Researcher: A phenylalanine on a target helix, flanked by serines, a glutamate and a tyrosine, marks this site on a sulfotransferase family 2 domain-containing protein from Roseomonas.

The target sequence is: MDFPAGSRTKIAFVHVPKTAGTSLTTVLAKGWGRVKIVGVASEVDAMPDEEVEDLTLIAGHFFPHQMNRPCFHDYASVTVLRDPFDRLVSAWRFAHERVAQGDRVGPAMAFAAGVSFSEFAFSSYGAYDRHSQVYNLARERGMKPQQQPMARMLRLAKRLLDGMLVGTADRLDDFARALFHRFDRGDPPPMPRLNTTADMPDEVLGLSPACRAALIEILAPDYELLAYGRGLMEAQLAEQAVP

The starting minibinder, 76 residues long, is: MKTPSEELIEEFERIMRKSLEFLQKRHPDNPNLQPAFEKIMRFLRGSPPEDLKKNIKEALDFWDSLFENDDDFFGF

Predicted complex (target, then binder):
Amino acid sequence: MDFPAGSRTKIAFVHVPKTAGTSLTTVLAKGWGRVKIVGVASEVDAMPDEEVEDLTLIAGHFFPHQMNRPCFHDYASVTVLRDPFDRLVSAWRFAHERVAQGDRVGPAMAFAAGVSFSEFAFSSYGAYDRHSQVYNLARERGMKPQQQPMARMLRLAKRLLDGMLVGTADRLDDFARALFHRFDRGDPPPMPRLNTTADMPDEVLGLSPACRAALIEILAPDYELLAYGRGLMEAQLAEQAVP
Amino acid sequence: MKTPSEELIEEFERIMRKSLEFLQKRHPDNPNLQPAFEKIMRFLRGSPPEDLKKNIKEALDFWDSLFENDDDFFGF
Repeated sequence: MDFPAGSRTKIAFVHVPKTAGTSLTTVLAKGWGRVKIVGVASEVDAMPDEEVEDLTLIAGHFFPHQMNRPCFHDYASVTVLRDPFDRLVSAWRFAHERVAQGDRVGPAMAFAAGVSFSEFAFSSYGAYDRHSQVYNLARERGMKPQQQPMARMLRLAKRLLDGMLVGTADRLDDFARALFHRFDRGDPPPMPRLNTTADMPDEVLGLSPACRAALIEILAPDYELLAYGRGLMEAQLAEQAVP
Repeated sequence: MKTPSEELIEEFERIMRKSLEFLQKRHPDNPNLQPAFEKIMRFLRGSPPEDLKKNIKEALDFWDSLFENDDDFFGF
């Protein structure tokens, strides 16, 4: 497994939405002092080369293709994957939270906030989010991911993971320790609690067992990507003789 | 007594009606929404049980294609 190593001392954290990235960003910011949190992907393209070279951590909702600029040469790419069903539930709950707080939201969040999880998950407003991990990793400049064959997008996403340091949301503490050790930063601070929401029963989500099974099958590309990424992470953790 | 396939089709129909109602309210002059919904439901009701999950995915792909150029439908 080849990682970009050696002179790379900086982290670019490609934070796929709702994959537990906020907790990891908080922890990394304690070890990498000059931090930029990116809210929208266009902010990465707008950063002058000199700013990128002066930072040590860039984290947020941006895409791997945006790091092709030479100013990223000292950055190691990092991402975290999550159970696609759990990620999709989290996206739906986030829409409800935004609307409950009185935030202005676009049509997709307005729809999600007015319906059950199943109604969101099977809607056109949920189409991107059903494959968000594949799409966010594999998209290219000017591409509409939903117009591409899924097999191509999944192959591209796996290839990008081969060049990244990959964690999973369920192993986030282990992953943070591995990152801090890899970059000679000592031990990470405690991982902040991400989510205090209890597991939601299928009745609240609006799912029968058959409907849940159908959704899981529809989510198969993101599940295949998760399995691939978990293998990469586990190999990396085993090399570090994790206790 | 309904079969598991019939129950899944009915559940999916209830789910999709919410999307249809929201889209009709937002786009009251779009004549394609109701016919597309009816086409999907005919397709699913005609499905052998072993094909139903695959056909639900195909129905979603068809439904989503109606909006593929509208940025409002590509995540948040």

Modeller: The binder meets it with helices 1 and 3 and a C-terminal tail. Every structure and binding outcome here is computed, not measured.

Researcher: Binder Leu8 rests on target Ala210 and Cys211, and tail Phe73 on target Ser124 and Tyr125. Does p.Leu8His with p.Phe73Tyr improve complementarity?

Modeller: No, predicted binding worsens. His8 keeps the same partners, while Tyr73 leaves its own and only grazes target Ala108. Added polarity may be unwelcome at either position.

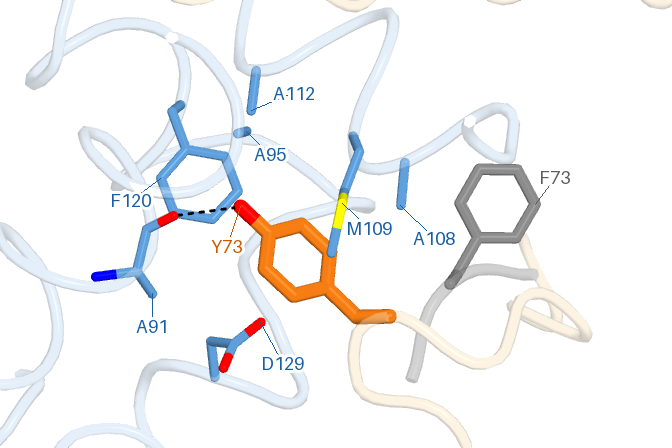
Substitution p.Phe73Tyr near target Ala108 and Met109, with the old binder laid onto the new pose (old side chain gray, new orange, target blue). Here and below, any dashes link polar atoms that lie close in one sampled model; the text goes by what most predictions agree on, which may be fewer bonds.

Researcher: Arg26 in binder helix 1 contacts target Pro107, and Ile56 in helix 3 skims target Phe122 and Ile218. Do p.Arg26Val and p.Ile56Val do anything to binding?

Modeller: Yes, they weaken it in the prediction. Val26 just reaches target Tyr125, and Val56 keeps its faint contacts. The pose shifts and hydrogen bonds to target Ser124 and Gln147 disappear, which may explain the cost.

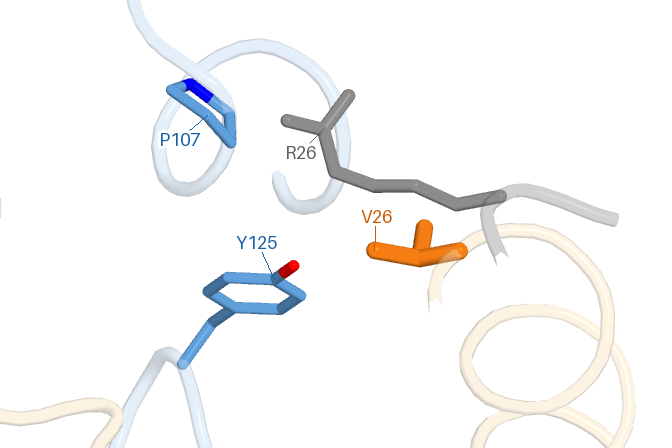
Substitution p.Arg26Val with target Pro107 and Tyr125.

Researcher: Binder Ser19, in helix 1, brushes target Phe111 and Ser123, while Leu60 in helix 3 lies against target Phe122 and Ile218. What are p.Ser19Lys and p.Leu60Tyr likely to do?

Modeller: Greatly diminish predicted binding. The binder can't be placed reliably, so its new contacts are unknown. Both side chains grow, but crowding is only a guess.

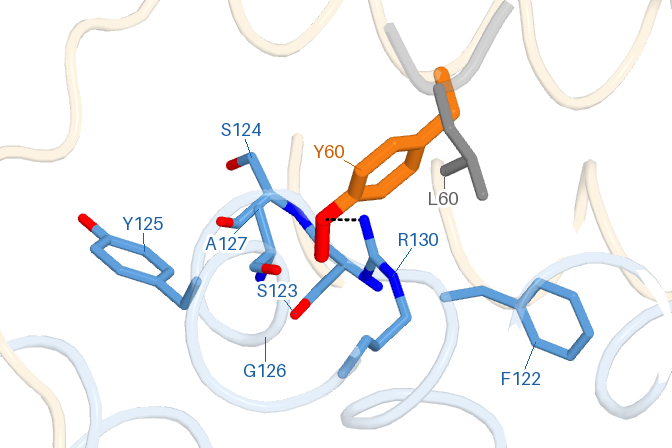
Substitution p.Leu60Tyr with target Phe122, Ser124 and Arg130.

Researcher: Binder Phe22 touches target Phe111 and Tyr125. Binder Asp64 hydrogen-bonds to target Ser124, touches Ala127 and pairs with Arg130. Is it correct that p.Phe22Gln with p.Asp64His outperforms the start?

Modeller: Incorrect; it is predicted to underperform badly. Gln22 loses Tyr125, and His64 touches Ser124 and Ala127 without the hydrogen bond or salt bridge. Lost aromatic packing and lost charge pairing could both contribute.

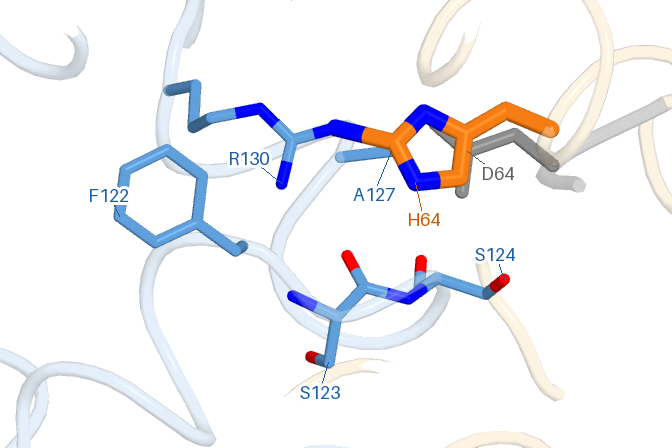
Substitution p.Asp64His with target Ser124, Ala127 and Arg130.

Researcher: The binder's last residue, Phe76, sits among target Ala91, Ala95, Ala108, Met109 and Phe120. Tell me whether p.Phe76Leu leaves binding better or worse.

Modeller: Better, as modelled, making this the current lead. Leu76 gives up Ala95 but adds target Ala112 and Asp129, with its backbone hydrogen-bonded to Asp129. A smaller, branched hydrophobic side chain probably fits this mostly nonpolar pocket more comfortably.

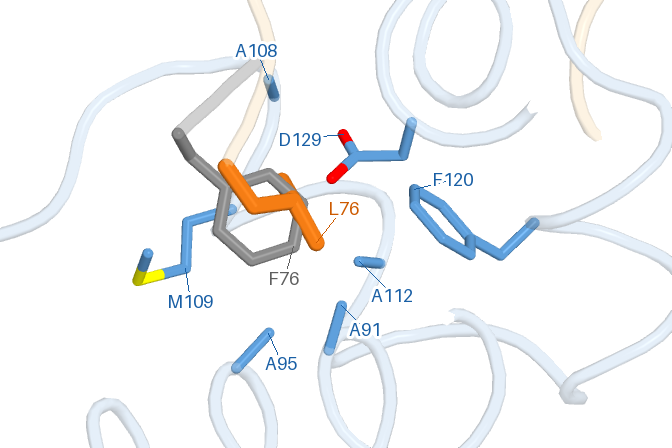
Substitution p.Phe76Leu with target Met109, Ala112, Phe120 and Asp129.

Researcher: Lys18 in binder helix 1 lies against target Glu119. Does p.Lys18Met sacrifice binding strength?

Modeller: Yes, predicted strength falls sharply. Met18 still touches Glu119, and binder Arg14 forms a salt bridge to it. Even so, removing the positive charge beside that acid seems the likeliest cause.

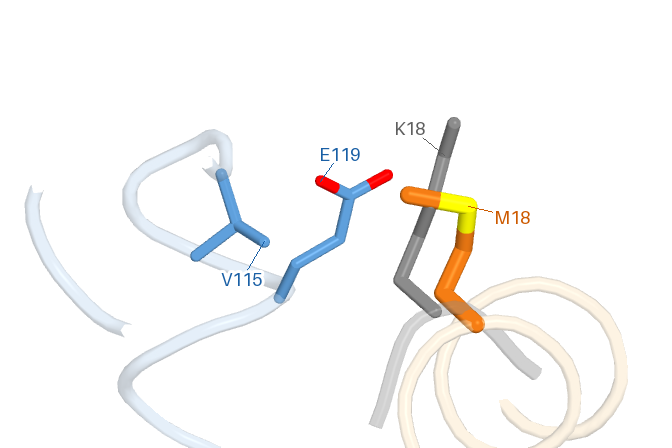
Substitution p.Lys18Met with target Val115 and Glu119.

Researcher: Binder Phe73 still rests on target Ser124 and Tyr125. Does p.Phe73Asp improve the fit?

Modeller: No, computed binding worsens. Asp73 only grazes target Arg139, and neighbouring tail residues lose target Gln147 and Pro107. A small charged group probably can't hold the tail as the hydrophobic ring does.

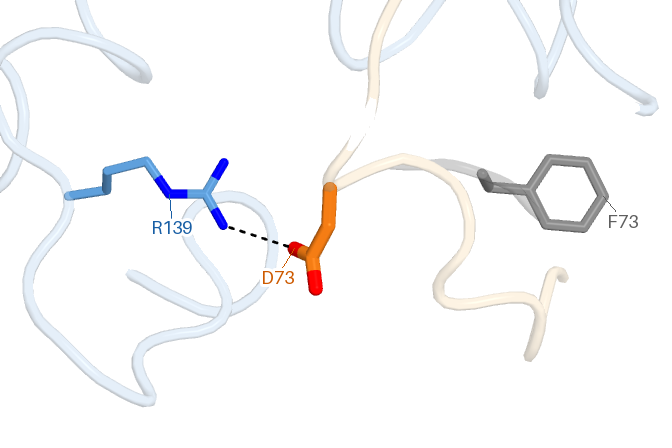
Substitution p.Phe73Asp near target Arg139, with the old binder laid onto the new pose.

Researcher: Binder Leu23, in helix 1, touches target Tyr125, and Leu76 occupies its pocket. Does p.Leu23His with the reversion p.Leu76Phe affect binding at all?

Modeller: Yes, it weakens predicted binding. His23 keeps Tyr125 and hydrogen-bonds to target Ser124, but Phe76 finds no lasting contact. That fits the earlier preference for leucine, though phenylalanine does reach the pocket in the starting design, so His23 may share responsibility.

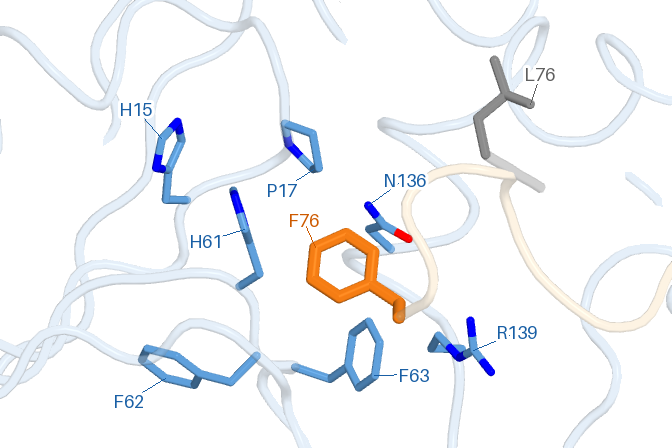
Substitution p.Leu76Phe near target Phe62, Phe63 and Arg139, with the old binder laid onto the new pose.

Researcher: In the current lead, binder Ser19 contacts target Ser123, and binder Leu23 contacts target Tyr125. What are p.Ser19Asn and p.Leu23Asn likely to do?

Modeller: Enhance predicted binding, so both join Leu76 in the current lead. Asn19 hydrogen-bonds to the target backbone at Phe122 and Ser124, and both asparagines bond to Ser124's side chain. Short amides, able to donate and accept hydrogen bonds, appear to suit this polar stretch, though neither is tested alone.

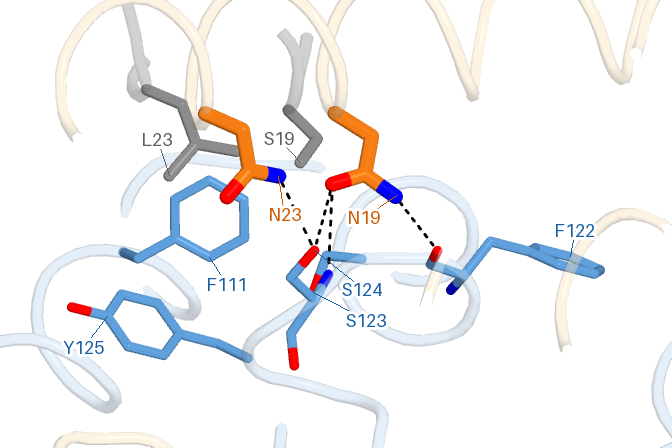
Substitutions p.Ser19Asn and p.Leu23Asn with target Phe122, Ser123, Ser124 and Tyr125.

Researcher: Binder Asp64 pairs with target Arg130, and tail Asp70 skims target Gln146. Is it correct that p.Asp64Thr with p.Asp70Trp outperforms the current lead?

Modeller: Incorrect; predicted performance is on par, and neither is kept. In a shifted pose, Thr64 hydrogen-bonds to Arg130, Trp70 lies against Gln146, and both touch target Ala127. These gains may offset the lost salt bridge.

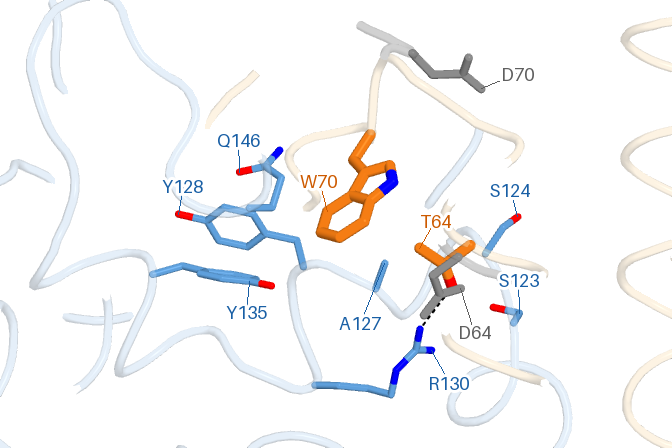
Substitutions p.Asp64Thr and p.Asp70Trp with target Ala127, Arg130 and Gln146.

Researcher: Glu11 in binder helix 1 hydrogen-bonds to target Ser208 and touches Cys211, while Leu76 fills the nonpolar pocket. Tell me whether p.Glu11Leu with p.Leu76Asn binds better or worse.

Modeller: Far worse, by prediction. Leu11 retains only Cys211, and Asn76 leaves the pocket, just brushing target Arg139. Each looks mismatched: leucine's side chain can't hydrogen-bond, and an amide is costly to bury among nonpolar groups.

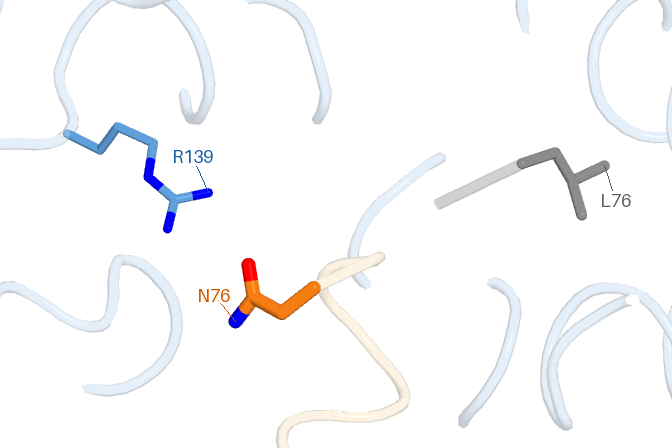
Substitution p.Leu76Asn near target Arg139, with the old binder laid onto the new pose.

Researcher: Binder Phe22 meets target Phe111 and Tyr125, and Lys53 in helix 3 lies along target Ala213, Ala214 and Glu217. Do p.Phe22Leu and p.Lys53Leu sacrifice strength?

Modeller: Yes, modelled strength drops. Leu22 keeps only Phe111 and Leu53 only Ala214. The pose moves, and binder Asn23 loses its bond to target Ser124. Leucine may lack the reach of either original residue, as well as lysine's charge.

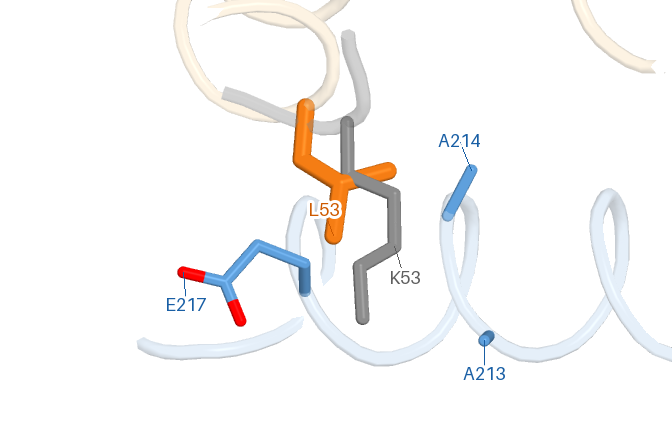
Substitution p.Lys53Leu with target Ala213, Ala214 and Glu217.

Researcher: Binder Glu11 bonds to target Ser208, and Ile15, a helical turn along, touches target Ser118 and Phe122. Do p.Glu11Tyr and p.Ile15Lys improve complementarity?

Modeller: No, predicted binding worsens greatly. Tyr11 hydrogen-bonds to the target backbone from Gly206 to Ser208, and Lys15 to target Ser118 and Gly206. But Lys15 leaves Phe122 and the pose shifts, suggesting that new hydrogen bonds don't repay disturbed hydrophobic packing.

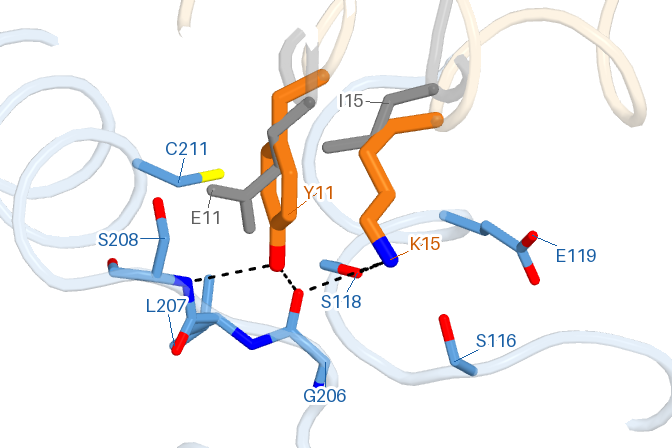
Substitutions p.Glu11Tyr and p.Ile15Lys with target Ser118, Gly206, Leu207 and Ser208.

Researcher: Binder Glu10, in helix 1, has no stable target contact, and tail Phe74 grazes target Tyr128 and Arg139. Do p.Glu10Asp and p.Phe74Gln do anything to binding?

Modeller: Yes, they strengthen it in the prediction, and both enter the current lead. Asp10 still has no partner and Gln74 only skims Tyr128, so their own contacts don't explain it. The effect may be indirect: binder Lys18 and Asn19 now reach target Phe111, and binder Asn23 hydrogen-bonds to target Tyr125.

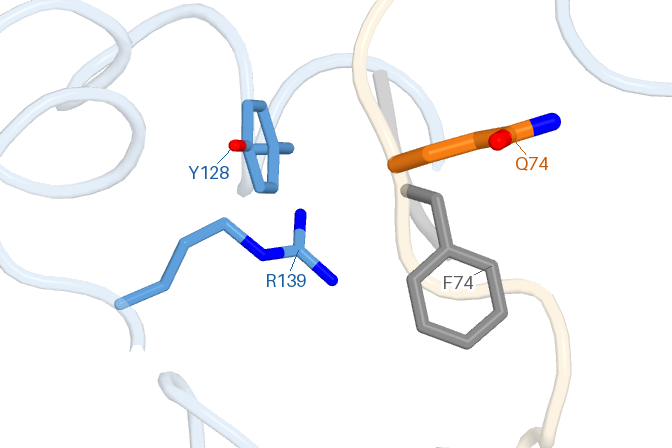
Substitution p.Phe74Gln with target Tyr128 and Arg139.

Researcher: Binder Asn19 bonds to target Ser124 and touches Phe111 and Ser123. Binder Phe22 meets target Pro107, Phe111 and Tyr125. What are p.Asn19Gln and p.Phe22Lys likely to do?

Modeller: Diminish predicted binding severely. Gln19 bonds to target Glu119's backbone instead of Ser124, and binder Asn23 loses Ser124 too. Lys22 touches target Phe111 and Val115 only. The longer amide may misalign the hydrogen bonds, while lysine probably replaces the ring poorly.

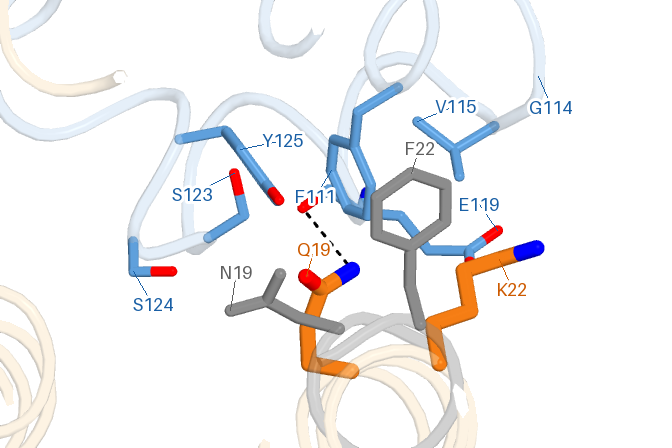
Substitutions p.Asn19Gln and p.Phe22Lys with target Phe111, Val115, Glu119 and Ser124.

Researcher: Binder Glu21, in helix 1, has no persistent target partner, and tail Glu68 uses its backbone to hydrogen-bond to target Gln146 and Gln147. Is it correct that p.Glu21Gly with p.Glu68Asp outperforms the current lead?

Modeller: Incorrect; computed performance is level, so the lead stands. Asp68 keeps those bonds and rests against both glutamines. Backbone bonding presumably tolerates a shorter side chain, and Gly21 stays out of the interface.

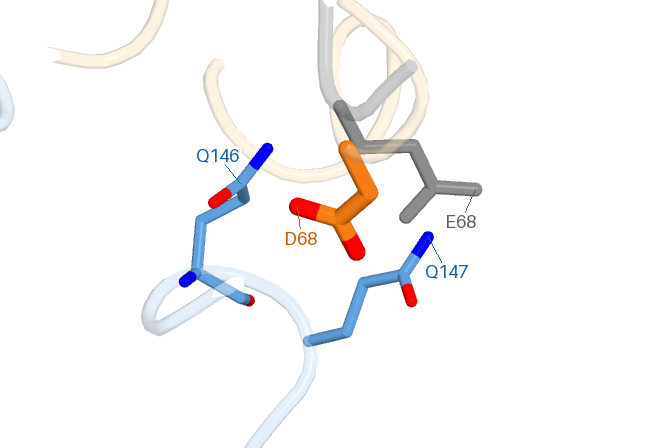
Substitution p.Glu68Asp with target Gln146 and Gln147.

Researcher: Binder Phe73 now nestles among target Ala127, Tyr128, Tyr135, Pro145 and Gln146. Tell me whether p.Phe73Ile leaves binding better or worse.

Modeller: Neither; predicted binding looks about equal, and Phe73 stays. Ile73 settles on target Ser124 and Tyr125, while the tail exchanges its backbone bonds to the glutamines for contacts with target Lys144 and Pro107. A hydrophobic residue here seems to have alternative resting places.

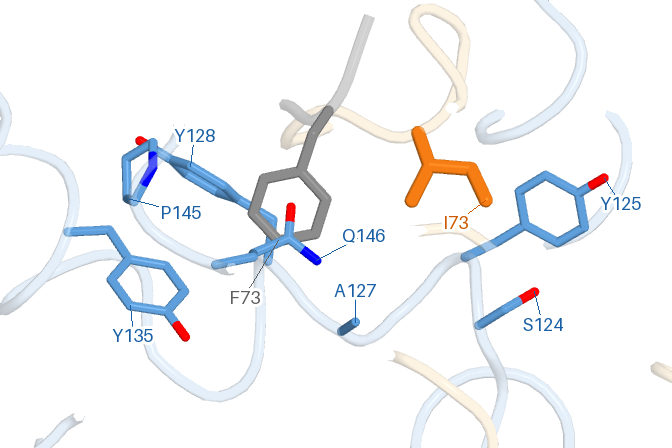
Substitution p.Phe73Ile with target Ser124, Tyr125, Tyr128 and Tyr135.

Researcher: Which design is best overall?

Modeller: The one carrying p.Glu10Asp, p.Ser19Asn, p.Leu23Asn, p.Phe74Gln and p.Phe76Leu. It is predicted to bind far better than the start, with a confidently modelled interface.

Its sequence is: MKTPSEELIDEFERIMRKNLEFNQKRHPDNPNLQPAFEKIMRFLRGSPPEDLKKNIKEALDFWDSLFENDDDFQGL

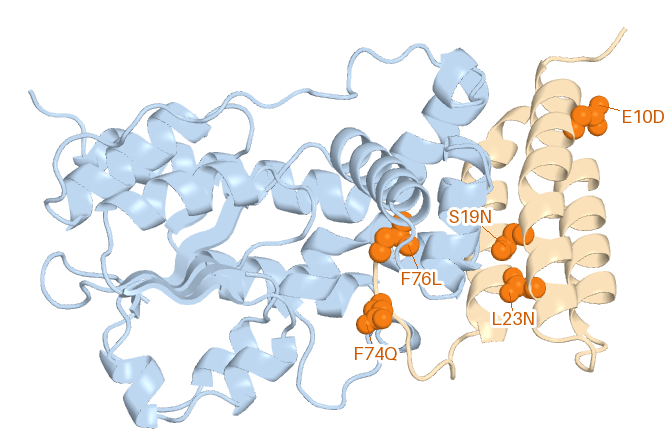
The whole final complex, with the target pale blue, the binder pale orange and side chains that differ from the start as orange spheres.

Researcher: So what does this target want from a binder?

Modeller: The predictions favor hydrophobic cover for target Phe122 and Ile218, supplied by binder Phe12, Ile15, Met16 and Leu60. Beside that, they favor short amides at binder positions 19 and 23 for target Ser124, and an aromatic ring at 22 for target Phe111 and Tyr125. Around the edge, binder Glu11 bonds to target Ser208, and binder Lys18, Lys53 and Asp64 face opposite charges on target Glu119, Glu217 and Arg130, although the last pairing looks replaceable. In the tail, they favor leucine at 76 and a hydrophobic residue at 73.

The clearest things to avoid, from single substitutions, are methionine in place of Lys18, aspartate at 73 and the bulkier phenylalanine at 76. With less certainty, since the changes come in pairs, the predictions also disfavor polar side chains at 15, 22 or 76, long ones at 19, and replacing Glu11.